# Mutations in a minibinder against an MliC family protein

## The starting design

The starting design is an 82-residue helical minibinder modelled against an MliC family protein from Sphingomonas daechungensis.

Target sequence: MKSTGCILLSVVCIASVGCETAPPPPPAARTVHFTCENGPPLTVVFEGDTATVTPDGGQAIVLPQAPSGSGFSYMTPQNSLRGKGNDVTWTVGRMVPIQCTVAG

Starting binder: GLDDYSDEELEAAFDKIVEKAFEKYDADDMSDFLRKSAGFIQKELLKLLAEIGGDDDAEYMKLWNRFHDYMEDRFEEKKAAA

Folding the sequences together gives this model.
Amino acid sequence: MKSTGCILLSVVCIASVGCETAPPPPPAARTVHFTCENGPPLTVVFEGDTATVTPDGGQAIVLPQAPSGSGFSYMTPQNSLRGKGNDVTWTVGRMVPIQCTVAG
Amino acid sequence: GLDDYSDEELEAAFDKIVEKAFEKYDADDMSDFLRKSAGFIQKELLKLLAEIGGDDDAEYMKLWNRFHDYMEDRFEEKKAAA
Repeated sequence: MKSTGCILLSVVCIASVGCETAPPPPPAARTVHFTCENGPPLTVVFEGDTATVTPDGGQAIVLPQAPSGSGFSYMTPQNSLRGKGNDVTWTVGRMVPIQCTVAG
Repeated sequence: GLDDYSDEELEAAFDKIVEKAFEKYDADDMSDFLRKSAGFIQKELLKLLAEIGGDDDAEYMKLWNRFHDYMEDRFEEKKAAA
């Protein structure tokens, strides 16, 4: 007669601790302040492919990036922010363009 | 409207405006040149908008953006030749 051995199943529970996935950091936004000749100061937030222009005392205007030969250009059908280095030209409709430079 | 004109036709019109601006104004850099000439340029671009049958802000803003690229190139060429 063969002896029937009991096989003890040892269950090793390996607790896997899942790594919490932190959300990716938001795209860097860059806030720049401009002083303008014959116009209000501008606060501009550059983020991704947009510039959000807020004239002092006015509403924020979101401008998508547009093609430019040099420097940068952002425009809507009603507004244009175009610049190179520390200088920008702010255009509202058909008004005379306003020249602005980085504050301070 | 603006879409009815080739780049060459628009640049020929732009060149006439730029030549007048260079006759009237002079500056060491583009930013100062625009500061001096912005009123003149605005008037000339409004005339051009009317000539091409444009009647909305979107066409004007495209015209302005295209003109600014053209004038900046011409200004840099003028500086390099001096």

Binder helices 2 and 3 lie across the target's strands and adjoining loops. Binder Leu46 and Tyr60 pack against target Arg94, which forms a salt bridge with binder Asp57. Binder Met61 and Trp64 rest on the strands, while binder His68, Asp69 and Glu72 meet target Arg82. All structures and binding effects here come from computation rather than experiment.

## His68→Phe

Due to His68→Phe, the predicted interaction is reinforced. This helix 3 position loses its hydrogen bond to target Arg82 but keeps its packing, and binder Trp64 gains contact with target Thr89. A less polar ring may suit the arginine's flat guanidinium group. The mutant becomes the running best.

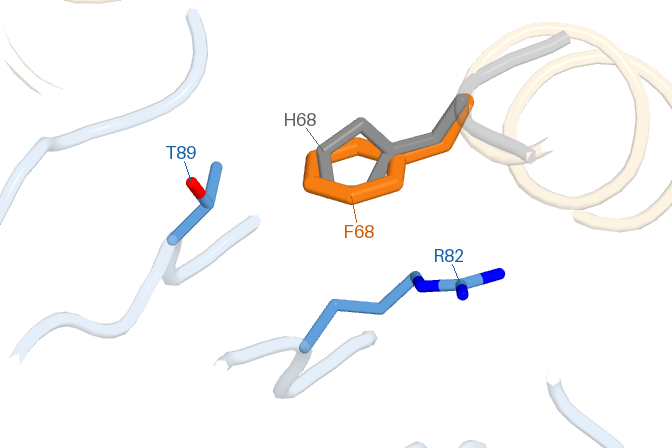
His68→Phe beside target Arg82 and Thr89, with the old side chain gray, the new one orange and target residues blue. These views use one predicted model apiece and draw its polar contacts as dashes; the discussion ignores those that don't recur across predictions.

## Asp56→Ser

Under Asp56→Ser, computed affinity moves upward. Either loop residue only grazes target Arg94, so local contacts do not explain the gain. Elsewhere, binder Ser31 gains a hydrogen bond to target Asp87. Ser56 is carried forward.

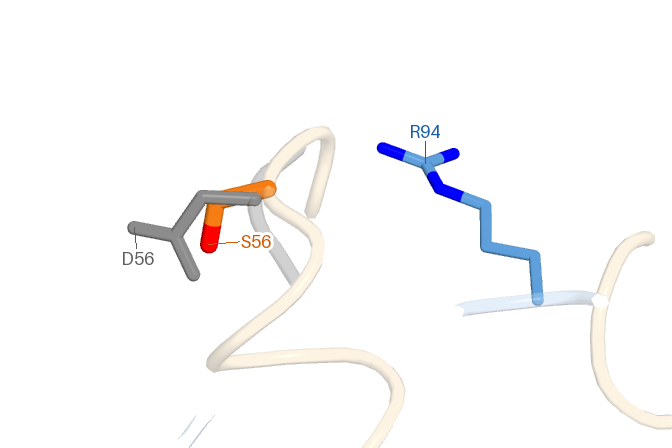
Asp56→Ser near target Arg94.

## Leu34→Lys

Per the model, Leu34→Lys probably lowers affinity for the target sharply. The helix 2 leucine lightly touches target Thr89 and Gln99, whereas the mutant cannot be placed reliably. A charge may be costly in this partly sheltered spot. Leu34 stays.

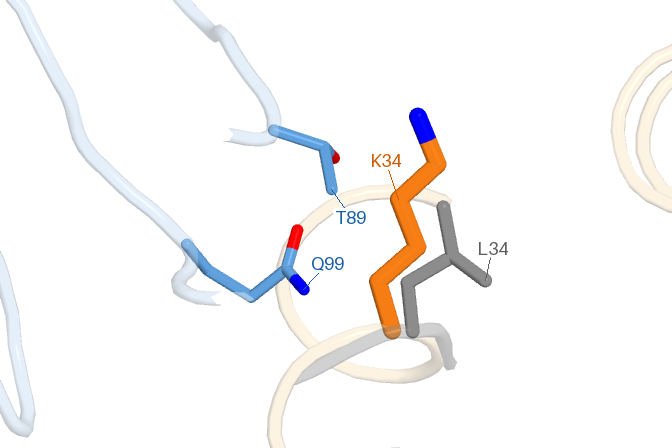
Leu34→Lys, overlaid on the earlier design's pose, near target Thr89 and Gln99.

## Tyr25→Phe, Met30→Glu and Leu34→Lys

Predicted binding strength for the Tyr25→Phe, Met30→Glu and Leu34→Lys mutant seems far lower than for the running best. Loop position 25 still makes no lasting contact, and Lys34 only brushes the target. Glu30 in helix 2 adds a salt bridge to target Lys84, but binder Trp64 loses its hold on target Thr91. Lys34, harmful alone, is the likeliest cause. None is kept.

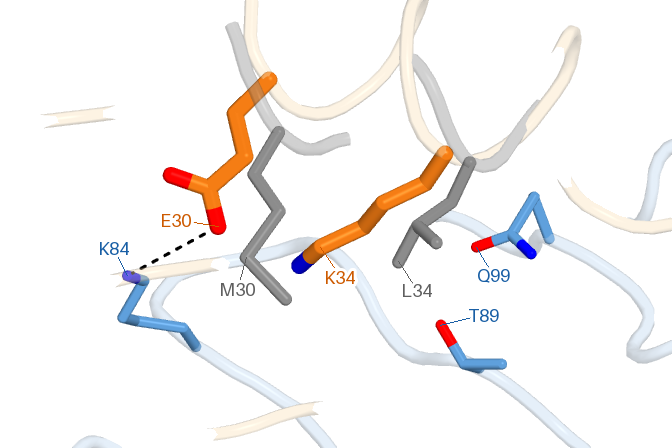
Leu34→Lys and Met30→Glu with target Lys84, Thr89 and Gln99.

## Leu49→Phe and Phe68→Tyr

The modelled complex bearing Leu49→Phe and Phe68→Tyr is likely tighter than with the running best. In helix 2, Phe49 packs against target Arg94, which leucine scarcely reaches, while Tyr68 keeps a ring against target Arg82. Both arginines now have these aromatic partners, though this mutant cannot apportion the credit. Both mutations are carried forward.

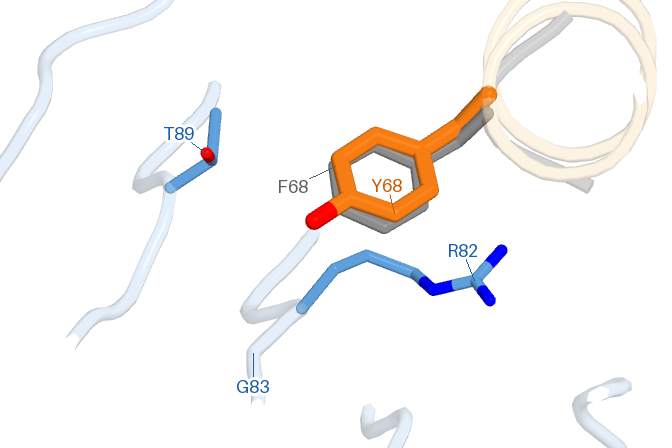
Phe68→Tyr beside target Arg82, Gly83 and Thr89.

## Ser56→Asp and Tyr68→Phe

Due to Ser56→Asp and Tyr68→Phe, the computed interaction is undermined. Position 56 remains at the fringe of target Arg94, and Phe68 retains target Arg82 while adding target Thr89. The contacts do not account for the decline, and neither reversion is kept.

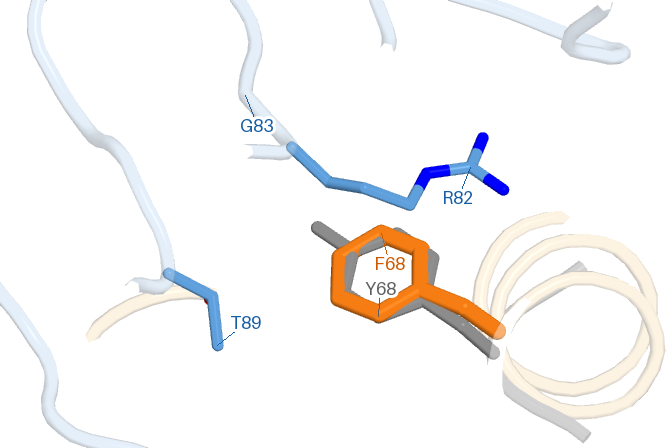
Tyr68→Phe with target Arg82, Gly83 and Thr89.

## Leu34→Lys with Phe49 and Tyr68 present

Under Leu34→Lys, predicted affinity moves steeply downward. Leu34 now packs against target Gln99, yet lysine again leaves no dependable pose. The position appears to need a nonpolar side chain, and leucine remains.

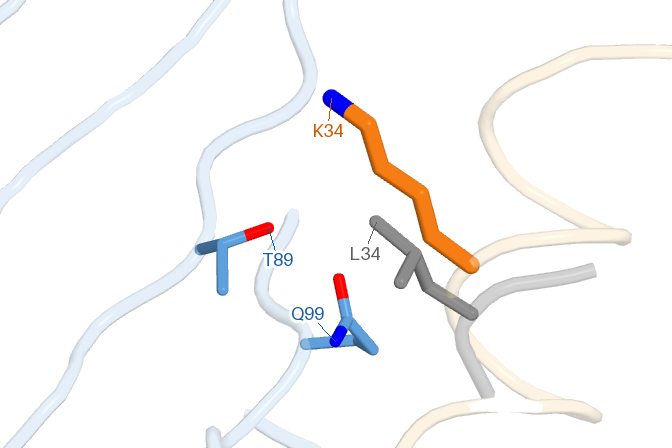
Leu34→Lys near target Thr89 and Gln99.

## Lys78→Arg

Per the model, Lys78→Arg probably does not alter affinity appreciably. Neither side chain at this helix 3 position touches the target consistently, and the positive charge is preserved. The running best is unchanged.

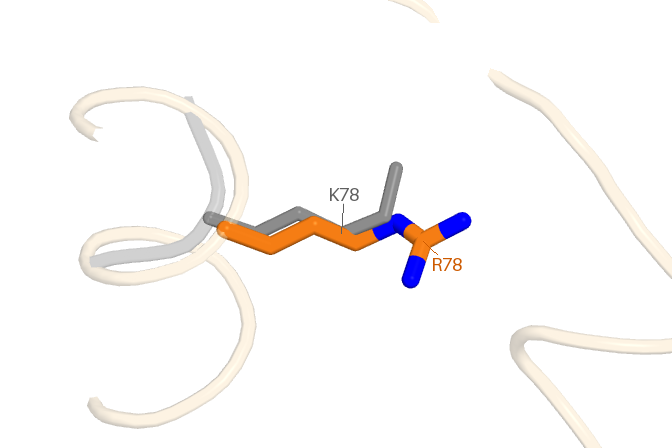
Lys78→Arg, with no target residue close enough to draw.

## Ser56→Asp

Computed binding strength for the Ser56→Asp mutant seems about level with the running best. Both residues merely skim target Arg94. Serine's earlier advantage thus appears to depend on context, and the decline with Ser56→Asp and Tyr68→Phe probably reflects the loss of tyrosine. Ser56 stays.

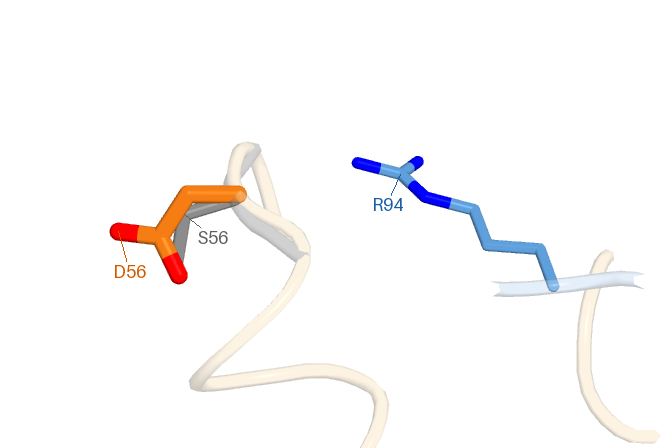
Ser56→Asp near target Arg94.

## Leu34→Lys, Gly39→Lys and Tyr68→Phe

The complex bearing Leu34→Lys, Gly39→Lys and Tyr68→Phe is predicted to be far looser than with the running best. No reliable pose emerges. Gly39 in helix 2 lies close to target Val96, where lysine might be crowded, but Lys34 alone could explain the result. All three are discarded.

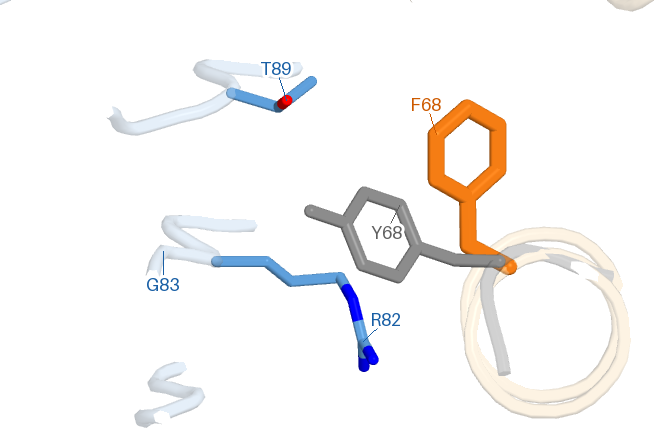
Tyr68→Phe beside target Arg82, Gly83 and Thr89.

## Leu34→Ile, Ala58→Met and Glu72→Val

Due to Leu34→Ile, Ala58→Met and Glu72→Val, the modelled interaction is reinforced. Ile34 keeps nonpolar contact with target Gln99. In helix 3, Met58 offers target Pro77 a longer hydrophobic side chain, and Val72 packs against target Ser70 in place of glutamate's hydrogen bond. Binder Ser31 and Arg35 also gain contact with target Gln99. Better nonpolar packing may be responsible, but no single mutation can be credited. All three are carried forward.

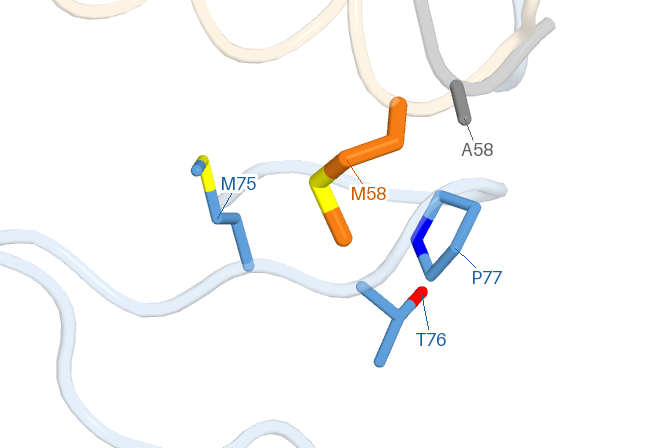
Ala58→Met with target Met75, Thr76 and Pro77.

## Tyr68→Glu

Under Tyr68→Glu, expected affinity moves sharply downward. The ring against target Arg82 is removed, and the binder has no trustworthy placement. Although glutamate could pair with arginine, this site seems to need aromatic surface more than opposite charge. Tyr68 is retained.

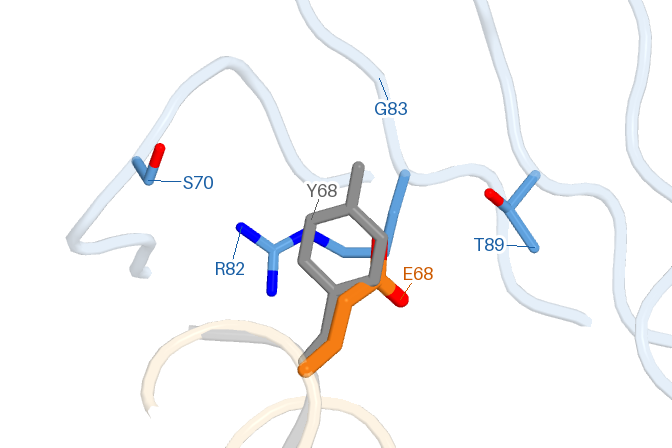
Tyr68→Glu, overlaid on the earlier design's pose, with target Ser70, Arg82, Gly83 and Thr89.

## Leu46→Ile and Ser56→Asp

Per the model, Leu46→Ile with Ser56→Asp probably lowers affinity greatly. Leu46 in helix 2 packs against target Arg94, but the mutant's pose is uncertain. Since Ser56→Asp alone was neutral in the previous running best, suspicion falls on isoleucine, whose branching near the backbone may fit poorly. Neither is kept.

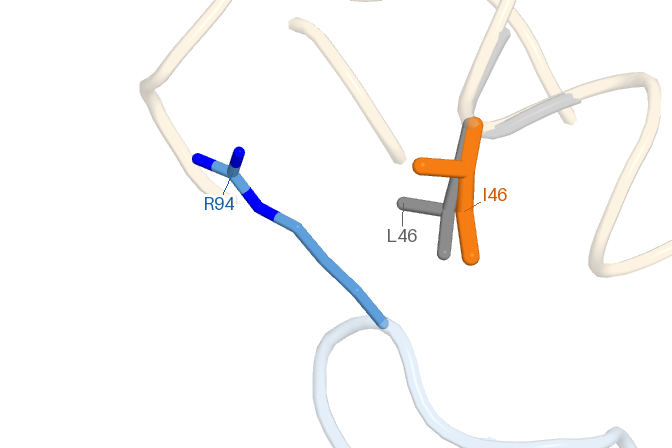
Leu46→Ile, overlaid on the earlier design's pose, beside target Arg94.

## Ser56→Tyr and Asp57→Ser

Predicted binding strength for the Ser56→Tyr and Asp57→Ser mutant seems far lower than for the running best. Tyr56 hardly reaches target Arg94. Ser57, early in helix 3, still packs against target Pro77 but loses the salt bridge to target Arg94. That loss is the plausible cause, though tyrosine may contribute. Both are dropped.

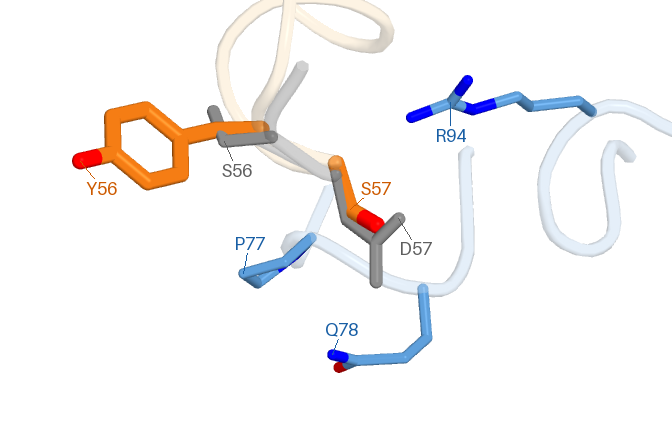
Asp57→Ser and Ser56→Tyr with target Pro77, Gln78 and Arg94.

## Asp57→Leu

The modelled complex bearing Asp57→Leu is likely much looser than with the running best. Leucine resembles aspartate in shape but cannot form the salt bridge to target Arg94, and no convincing pose results. Together with the serine mutant, this suggests that the negative charge matters. Asp57 stays.

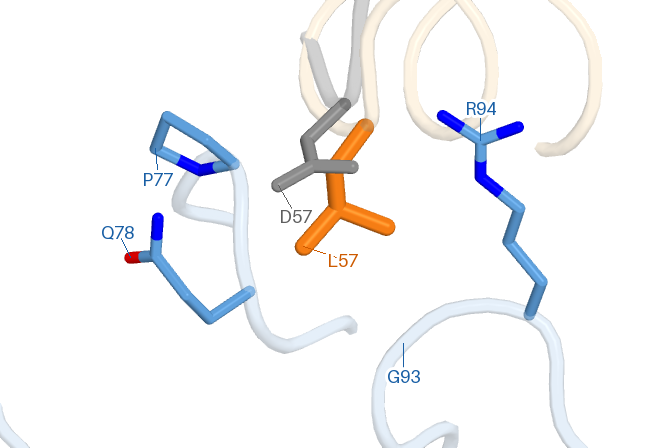
Asp57→Leu, overlaid on the earlier design's pose, with target Pro77, Gln78, Gly93 and Arg94.

## Phe49→Leu

Due to Phe49→Leu, the predicted interaction is undermined. Packing against target Arg94 shrinks to a glancing touch, and new backbone hydrogen bonds from binder Asp55 and Ser56 to that arginine apparently do not compensate. This single reversion supports a contribution from the ring itself, so Phe49 remains.

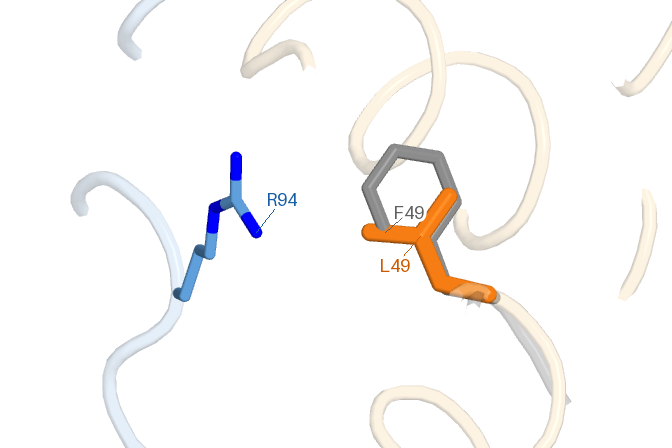
Phe49→Leu beside target Arg94.

## Asp73→Arg

Under Asp73→Arg, computed affinity moves far downward. Neither residue at this helix 3 position contacts the target steadily, although binder Asn65 loses its packing against target Arg82. The contacts hardly explain so large a drop; repulsion from target Arg82 and Lys84 is one possibility. Asp73 stays.

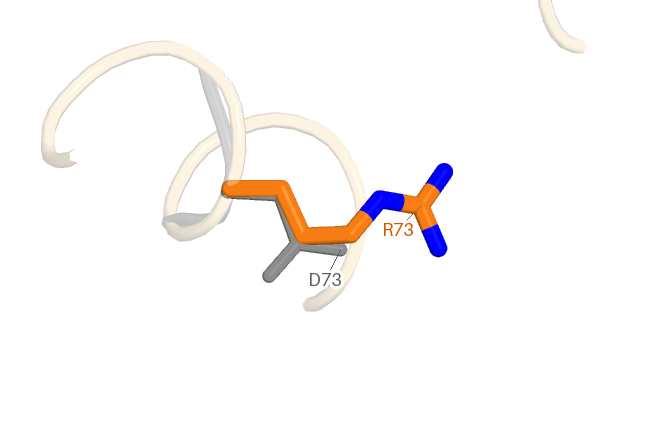
Asp73→Arg, with the old binder overlaid on the new pose and no target residue close enough to draw.

## The final design

The best design overall carries Leu34→Ile, Leu49→Phe, Asp56→Ser, Ala58→Met, His68→Tyr and Glu72→Val. Its interface is modelled with confidence, and it is predicted to bind far more strongly than the starting design.

Final binder: GLDDYSDEELEAAFDKIVEKAFEKYDADDMSDFIRKSAGFIQKELLKLFAEIGGDSDMEYMKLWNRFYDYMVDRFEEKKAAA

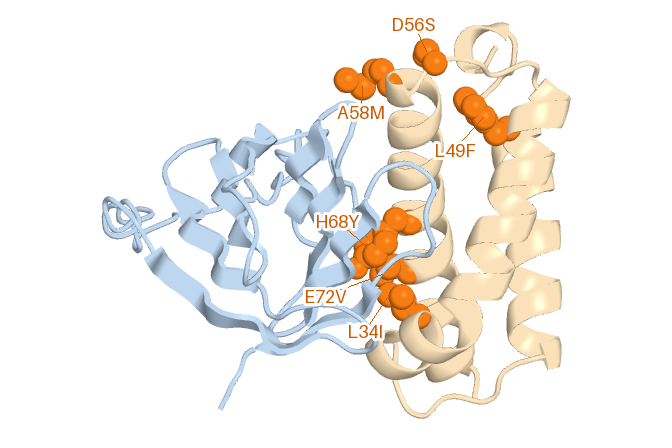
The final complex, with the target pale blue, the binder pale orange and side chains that differ from the start as orange spheres.

## What the target wants

The predictions favor surrounding two target arginines with both packing surface and negative charge. At target Arg94, binder Asp57 supplies the salt bridge, while Leu46, Phe49 and Tyr60 supply packing. At target Arg82, binder Asp69 supplies the charge and position 68 needs an aromatic ring, apparently tyrosine for preference. Binder Met61 and Trp64 cover the surface between them, though neither was varied.

The model also favors nonpolar residues at binder position 34, against target Gln99, and, as part of a combined change, at 58 and 72, against target Pro77 and Ser70. Binder position 56 accepts serine or aspartate, and 78 accepts lysine or arginine. The predictions argue against lysine at 34, glutamate at 68, loss of the acid at 57, leucine at 49, arginine at 73 and, less certainly, isoleucine at 46.